A loop glutamate, flanked by a glycine and a tyrosine, marks this site on a transcriptional repressor from Erysipelothrix. The site also takes in a largely nonpolar helical surface, a helix bearing opposite charges and a second acidic loop. The binder is an antibody Fv. All structures and outcomes here are computed rather than measured.

Target sequence: MDIKTELNHHGIKSTRQREAILTILKDSDTPITINQIRESLDAVGEYMDLSTIYRVLDVFEQKNIITKTVPLEPSQSVYDYKRHIHKHHLICTQCGTITIIEGCPLGDYEGKVARDSGYIIDRHQLELYGLCPKCQKSA

Starting Fv: VH: QITLKESGPTLVKPTQTLTLTCTFSGFSLDAPLVIESWIRQPPGKALEWLASIGRGGNENNNPSLKSRLTVTKDTSKNQVVLTMTNMDPVDTATYYCARAKIGERLSPSFDVWGQGTLVTVSS VL: DIQMTQSPSSLSTSVGDRVTITCRASQGISYILAWYQQKPGKAPKLLIYAASRLASGVASRFSGSGSGTDFTFTISSLQPEDVATYFCQQHINGRSTFGQGTKLEIK

A model of the two together, with the target as the first chain:
């Protein structure tokens, strides 16, 4: 589905700024910060001030196109395009490298909580923090 | 199939202005997160990036050549035009146009190149 | 501006040998680095992007590694058709800088 059609499908008027930001988010294989979005735009001459980027991201979040996450460390918002398969992140506390965890780390625990509480659980947020193999070697 | 082709004069006299045209085929110049660039290579020497232009028409220029370069685009003709003023024999080089896009790691790379055109500057 | 320094400037080795070329940036460029192959009279061809990602259609004997300032390009087993000049390239803040090149020959 092309970017313009996808934006219209979500009830968002297509603009050059919205197309560029959505393309960056869809093409990225990891969650990214607002500074990484700006740097990517700068690299291709599609300059955009931070206030515009925030407004576009707010619209995308309100329309459930993206997820905004504030990891405990580093305490900096990251943004990720919503796909059918949810992803969890492994974050190196020393170098900040983000690795995508395949599958759900909770396993069957979410089902147990739903049965015990009677809730229908619709989402969760989970990140893992540790020391990557590269940083272990330098310790 | 994506192709880029450089066209323009092959011989220019010192002090004259060089105008080169890059004609694109197989994609839209309005594609998001794509830049079109001019890169030159003097005979036997390293590649030197000259300038880039993105979808919005904003150009980035090599600062060592700042006042000599202009890059424009004409989306209706699928063309990007380089203008370089005050040519000198040291500007003798093969001039390439190339396309870069940002890609999945947010790292631009020149994935499509024209064949290049040799421009000789002499009296 | 960010300067890119390649080493060695030229290299002569045998078919089947492992080839290693290094590239050093004058300041940190994360992984925003590409490697190109250029044969005489031809335009450069992209081999590696994002420091380590193989471009489409490129043989698996080519690889890249590194981040920050120090980067390595490797041909695991040199083939006759690999005779060429190899360039590294960075693209930070909308500006590109190429290394000076490494000319690879077969002895």
């Amino acid at each position: 589905m092309d970017i313009k059609t996808e934006l219209n499908h979500h009830g968002i008027k297509s603009t050059r700024q919205r197309e560029a930001i959505l393309t960056i988010l869809k093409d990225s294989d990891t969650p990214i910060t607002i500074n990484q979005i700006r740097e990517s735009l700068d690299a291709v001459g599609e300059y955009m001030d931070l206030s515009t980027i925030y407004r576009v991201l707010d619209v995308f979040e309100q329309k459930n196109i993206i997820t905004k996450t504030v990891p405990l460390e580093p305490s900096q918002s990251v943004y990720d395009y919503k796909r059918h398969i949810h992803k969890h992140h492994l974050i190196c506390t020393q170098c900040g490298t983000i690795t995508i965890i395949e599958g759900c780390p909770l396993g069957d625990y979410e089902g147990k909580v739903a049965r015990d509480s009677g809730y229908i659980i619709d989402r969760h947020q989970l990140e893992l923090y540790g020391l990557c193999p590269k940083c272990q070697k330098s310790a | 199939q994506i192709t880029l082709k450089e066209s323009g004069p092959t011989l220019v006299k010192p002090t004259q202005t060089l105008t080169l045209t890059c004609t694109f085929s197989g994609f839209s110049l309005d594609a998001p997160l794509v830049i079109e660039s001019w890169i030159r290579q003097p005979p036997g020497k390293a590649l030197e990036w000259l300038a880039s232009i993105g979808r919005g028409g904003n150009e980035n220029n090599n600062p060592s050549l700042k006042s000599r370069l202009t890059v424009t685009k004409d989306t209706s003709k699928n063309q990007v035009v380089l203008t370089m003023t005050n040519m000198d024999p040291v500007d003798t080089a093969t001039y390439y146009c190339a396309r870069a896009k940002i890609g999945e790691r947010l790292s631009p790379s020149f994935d499509v190149w024209g064949q290049g055109t040799l421009v000789t500057v002499s009296s | 501006d960010i300067q890119m320094t390649q080493s060695p400037s030229s290299l002569s080795t045998s078919v089947g040998d492992r080839v290693t070329i290094t590239c050093r940036a004058s300041q940190g460029i994360s992984y925003i680095l590409a490697w190109y192959q250029q044969k005489p009279g031809k335009a450069p061809k992209l081999l590696i992007y994002a420091a380590s990602r193989l471009a489409s259609g490129v043989a698996s004997r080519f690889s890249g590694s590194g981040s920050g300032t120090d980067f390595t390009f490797t041909i695991s087993s040199l083939q006759p058709e690999d005779v060429a000049t190899y360039f590294c390239q960075q693209h930070i803040n909308g500006r590109s800088t190429f290394g000076q090149g490494t000319k690879l020959e077969i002895k």

Numbering is sequential along each chain. The prefixes H: and L: mark the binder's heavy and light chains, and unprefixed residues belong to the target. At the start, H:Arg55 forms salt bridges with Glu19 and the loop glutamate, Glu46. H:Leu33 rests on Thr23 and Ile24, and L:Arg53 pairs with Asp29. Each mutant is made from the best design so far, the parent, and compared with it.

## Mutant 1: H:Ile35, H:Ile102 and H:Glu104

Mutating H:isoleucine 35 to alanine, H:isoleucine 102 to valine and H:glutamate 104 to lysine gives a design that comes out ahead in the prediction. H:Ala35 in CDR-H1 still meets Val44, while H:Val102 in CDR-H3 sits more loosely against Ser40. The lysine removes a negative charge near Asp29, which may relieve repulsion, although no mutation can be credited separately. H:Asn58 loses its hydrogen bond to the Gly45 backbone. All three mutations carry forward.

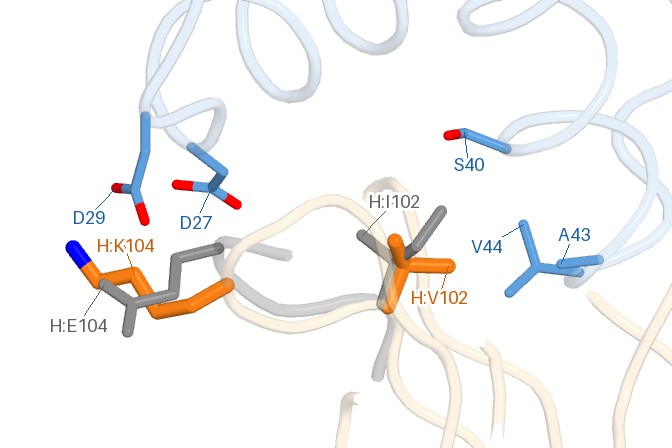
H:isoleucine 102 to valine and H:glutamate 104 to lysine, with old side chains gray, new ones orange and target residues Asp27, Asp29, Ser40, Ala43 and Val44 blue. Only one of the repeated predictions is pictured each time, with dashes for its possible hydrogen bonds; the discussion ignores those that don't recur across predictions.

## Mutant 2: H:Arg55

H:arginine 55 to tyrosine, in CDR-H2, comes out behind in the prediction. Despite their like charges, the arginine lies against Arg16 and hydrogen-bonds to its backbone, while pairing with Glu19 and Glu46. Tyrosine keeps the packing and hydrogen-bonds to Glu19, but a neutral ring cannot form salt bridges, which is probably the cost. The backbone bond from H:Leu33 to Glu46 also disappears.

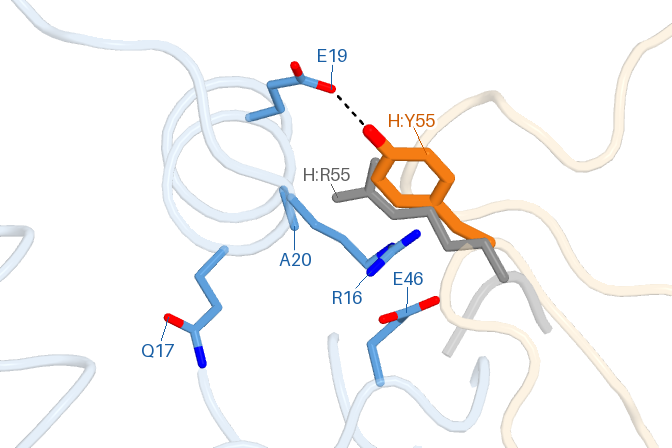
H:arginine 55 to tyrosine, with Arg16, Glu19 and Glu46.

## Mutant 3: H:Arg105

With H:arginine 105 to serine, the mutant comes out ahead in the prediction. The CDR-H3 arginine only grazes Asp27 and Asp29, whereas serine forms a hydrogen bond with Asp29. A short, well-placed polar group seems to suit this loop better than a long, oppositely charged side chain that never engages it. The serine joins the parent.

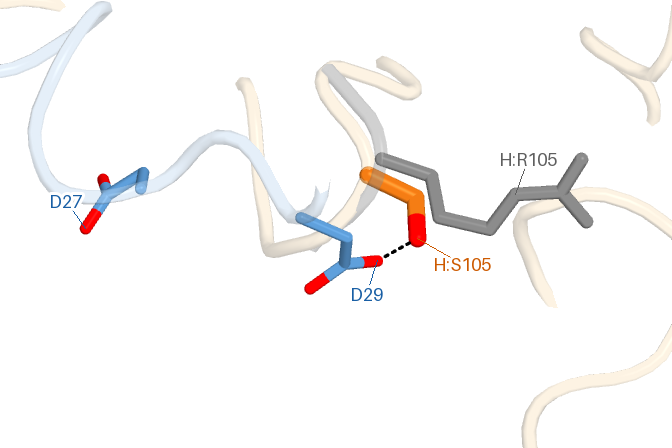
H:arginine 105 to serine, beside Asp27 and Asp29.

## Mutant 4: H:Pro32

Changing H:proline 32 to arginine leaves the design behind in the prediction. The CDR-H1 proline sits against helical Ala20 and Thr23. Arginine keeps Thr23, reaches Ile3 and forms a salt bridge with Glu19, but H:Arg55 loses its backbone-mediated hydrogen bonds with Arg16. The newcomer may unsettle H:Arg55 by competing for the same glutamate.

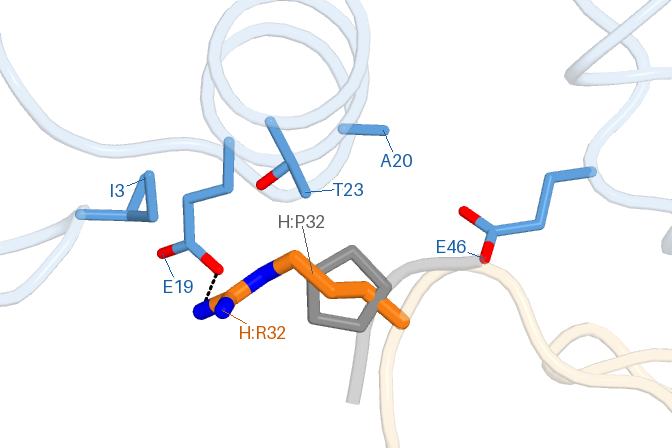
H:proline 32 to arginine, with Ile3, Glu19, Ala20 and Thr23.

## Mutant 5: L:His91

In CDR-L3, L:histidine 91 to arginine comes out behind the parent in the prediction. Histidine lies against Ala43 and hydrogen-bonds to its backbone. Arginine preserves the bond but gives up the packing, suggesting that a flexible donor does not replace a ring at the end of this helix.

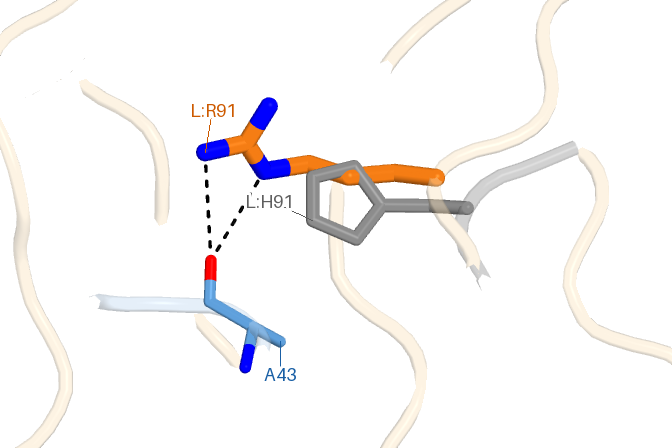
L:histidine 91 to arginine, beside Ala43.

## Mutant 6: H:Arg55

The mutant carrying H:arginine 55 to lysine falls far behind in the prediction. Lysine still touches Arg16 but neither bonds to its backbone nor forms salt bridges with Glu19 and Glu46. The H:Asp30 salt bridge to Arg16 and the H:Leu33 backbone bond to Glu46 go as well. Positive charge alone appears insufficient: the broad guanidinium group of arginine can probably span partners that a single amine cannot.

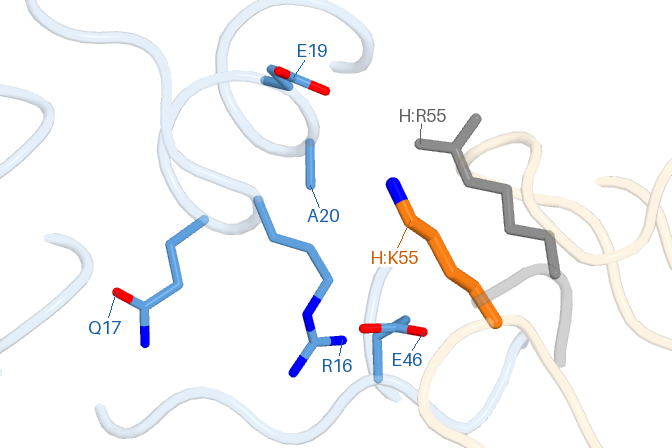
H:arginine 55 to lysine, with Arg16, Glu19 and Glu46.

## Mutant 7: H:Arg55

H:arginine 55 to aspartate comes out far behind in the prediction. The complex cannot be modelled reliably, so the new contacts are unknown. A short acid would plausibly be repelled by Glu19 and Glu46, the arginine's former partners, whatever attraction Arg16 offers.

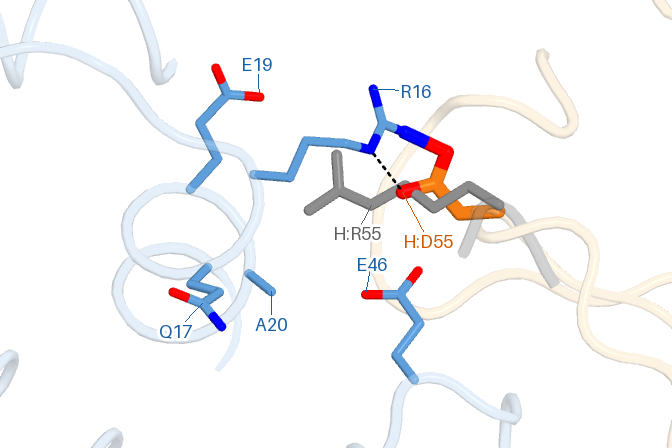
H:arginine 55 to aspartate, with Arg16, Glu19 and Glu46.

## Mutant 8: H:Pro32

Mutating H:proline 32 to lysine puts the design far behind in the prediction. No dependable binding geometry emerges to show what replaces the proline's contact with Ala20 and Thr23. Taken with the arginine mutant, this suggests that long, basic side chains fit poorly against this part of the helix.

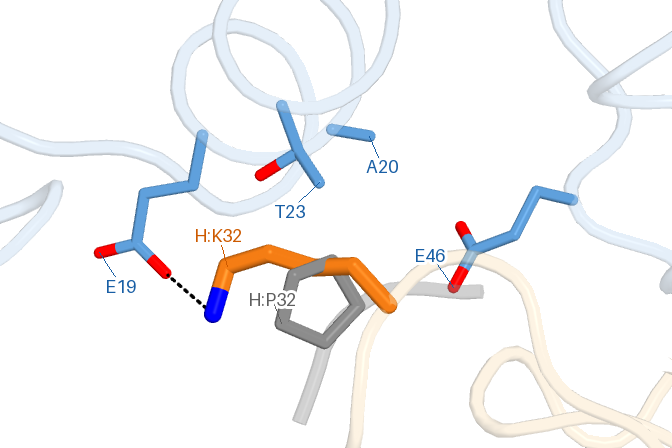
H:proline 32 to lysine, with Glu19, Ala20 and Thr23.

## Mutant 9: H:Arg55, H:Val102 and L:His91

Together, H:arginine 55 to tyrosine, H:valine 102 to phenylalanine and L:histidine 91 to leucine come out far behind in the prediction. The placement of the Fv is too uncertain to read contacts from. The tyrosine is already unfavorable alone, phenylalanine may crowd Ser40, where valine now rests, and a leucine side chain cannot hydrogen-bond to Ala43. Their shares of the loss cannot be separated.

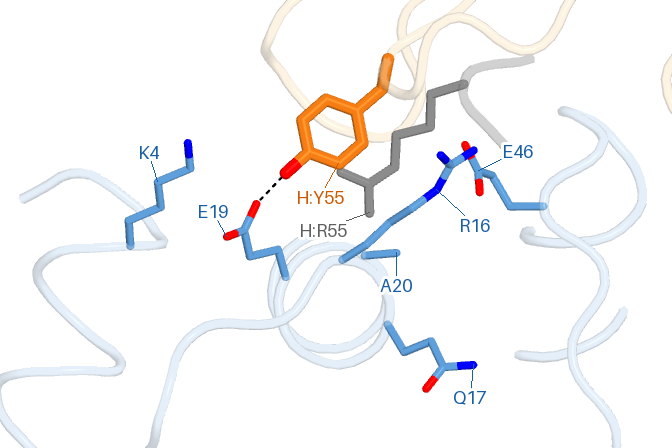
H:arginine 55 to tyrosine, with Lys4, Arg16, Glu19 and Glu46.

## Mutant 10: L:His91

With L:histidine 91 to tryptophan, mutant and parent come out about level in the prediction. Tryptophan stays against Ala43 without the hydrogen bond to its backbone. The broader ring may make up for the missing bond, but it brings no clear gain, and the parent keeps histidine.

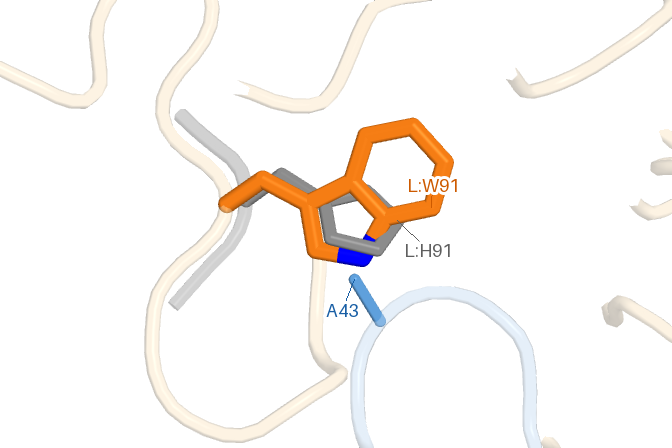
L:histidine 91 to tryptophan, beside Ala43.

## Mutant 11: H:Ala100

H:alanine 100 to isoleucine, in CDR-H3, comes out ahead in the prediction. Either side chain makes only glancing contact with Val44. Elsewhere, H:Asn58 settles against Gly45 and H:Pro108 eases away from Ala43. These contacts do not readily explain the gain, though the larger, branched residue might help shape the loop. The isoleucine carries forward.

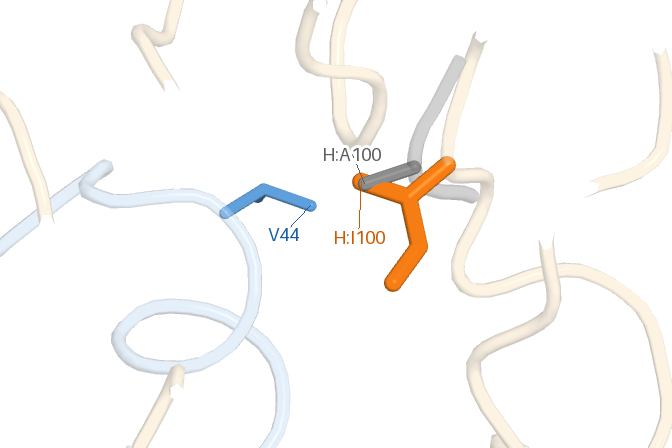
H:alanine 100 to isoleucine, near Val44.

## Mutant 12: L:His91

The prediction places L:histidine 91 to phenylalanine behind the parent. The ring still meets Ala43 but cannot hydrogen-bond to it. H:Pro108 regains Ala43 and the L:Asn93 backbone bonds to Glu39, yet H:Asp30 parts from Arg16, and H:Leu33 loses its hold on Ala20 and Glu46. Since tryptophan tolerates losing the Ala43 bond, the disturbance of CDR-H1 may be the better explanation.

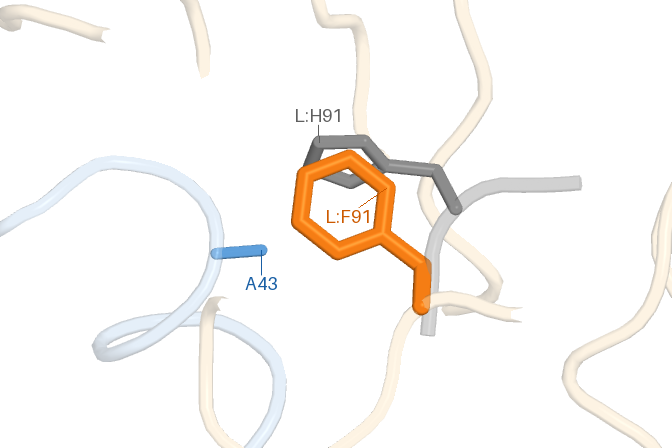
L:histidine 91 to phenylalanine, beside Ala43.

## Mutant 13: H:Pro32, H:Leu33 and H:Gly54

A mutant combining H:proline 32 to valine, H:leucine 33 to arginine and H:glycine 54 to serine comes out far behind in the prediction. Leucine lies among Ala20, Thr23, Ile24 and Ser40, with its backbone bonded to Glu46. Arginine keeps only Thr23 of these and pairs with Asp27. Valine covers Ala20 and Thr23, and serine hydrogen-bonds to Glu46, which loses its salt bridge with H:Arg55. Lost nonpolar packing and rearrangement around Glu46 are both plausible causes, but neither is isolated.

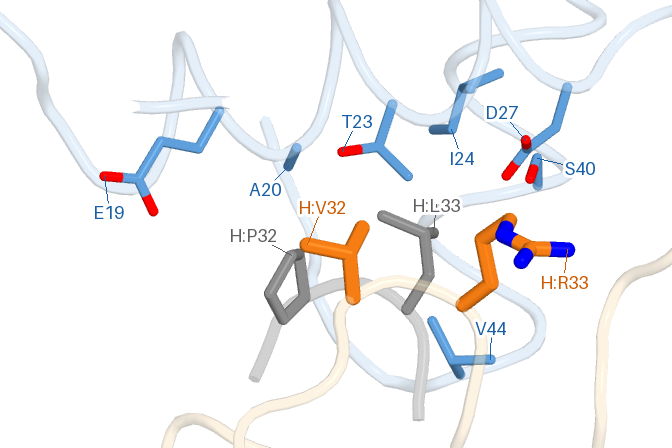
H:leucine 33 to arginine and H:proline 32 to valine, with Ala20, Thr23, Ile24, Asp27 and Ser40.

## Mutant 14: H:Pro108

Changing H:proline 108 to alanine sets the design behind in the prediction. Both residues merely brush Ala43, but H:Ser105 loses its hydrogen bond to Asp29 and its main-chain pairing with Asp27, and H:Asn58 no longer rests on Gly45. Because proline restricts the backbone, it may hold CDR-H3 in a shape that presents the serine to the acidic loop.

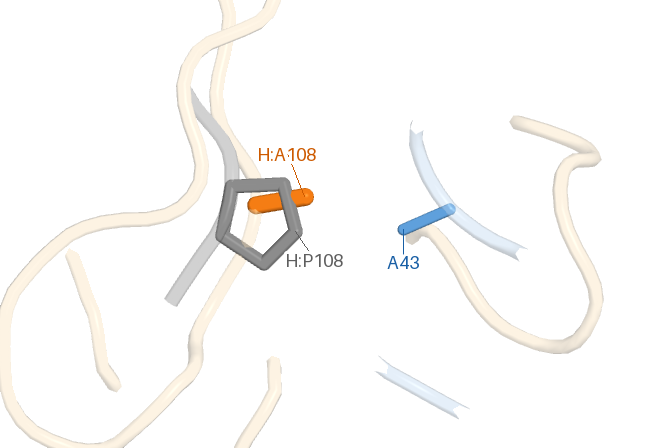
H:proline 108 to alanine, near Ala43.

## Mutant 15: H:Asp30, H:Gly103 and H:Lys104

With H:aspartate 30 to asparagine, H:glycine 103 to aspartate and H:lysine 104 to leucine, the design comes out far behind in the prediction. Asparagine forfeits the salt bridge to Arg16. H:Asp103 finds no stable partner, while H:Leu104 leans on Asp27, which lysine only skims. H:Leu33 loses contact with Ala20 and its bond to Glu46, and H:Asn58 its bond to Gly45. The missing salt bridge and the added acid near Asp27 may both contribute.

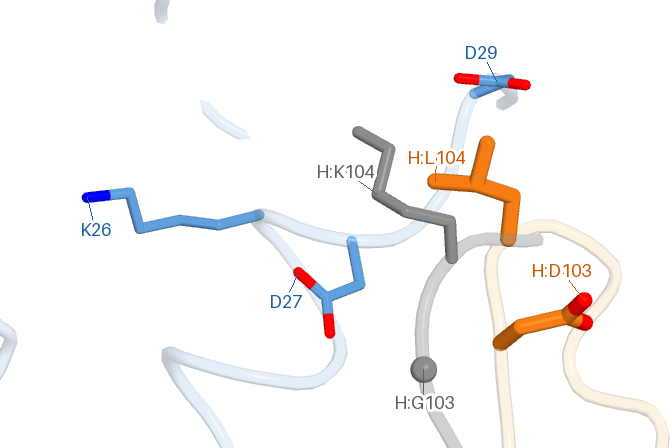
H:lysine 104 to leucine and H:glycine 103 to aspartate, with Lys26, Asp27 and Asp29.

## The resulting design

Mutant 11 is the best design overall. It carries H:Ala35, H:Ile100, H:Val102, H:Lys104 and H:Ser105 and comes out far ahead of the start in the prediction, with an interface modelled at moderate confidence.

Final Fv: VH: QITLKESGPTLVKPTQTLTLTCTFSGFSLDAPLVAESWIRQPPGKALEWLASIGRGGNENNNPSLKSRLTVTKDTSKNQVVLTMTNMDPVDTATYYCARIKVGKSLSPSFDVWGQGTLVTVSS VL: DIQMTQSPSSLSTSVGDRVTITCRASQGISYILAWYQQKPGKAPKLLIYAASRLASGVASRFSGSGSGTDFTFTISSLQPEDVATYFCQQHINGRSTFGQGTKLEIK

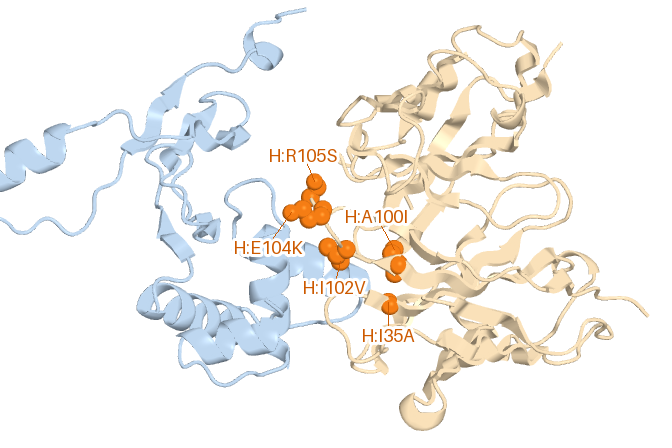
The final complex, with the target pale blue, the binder pale orange and side chains that differ from the start as orange spheres.

Against this target, the predictions favor arginine at H:55 to engage Glu46 and the Arg16 backbone, since tyrosine, lysine and aspartate all fall short. They favor compact proline at H:32 against Ala20 over long, basic residues. Nonpolar H:Leu33 on the helical surface and acidic H:Asp30 opposite Arg16 also appear worth keeping, although each is mutated only alongside other positions.

Facing Asp27 and Asp29, the predictions favor a small hydrogen-bonding residue at H:105, with isoleucine at H:100 and proline at H:108 possibly supporting the loop. The combined mutants tentatively argue against acids at H:103 and H:104. At L:91, histidine or tryptophan suits Ala43 better than arginine or phenylalanine. Above all, the predictions favor preserving the contacts around Arg16 and Glu46, and avoiding mutations that gain a new salt bridge at their expense.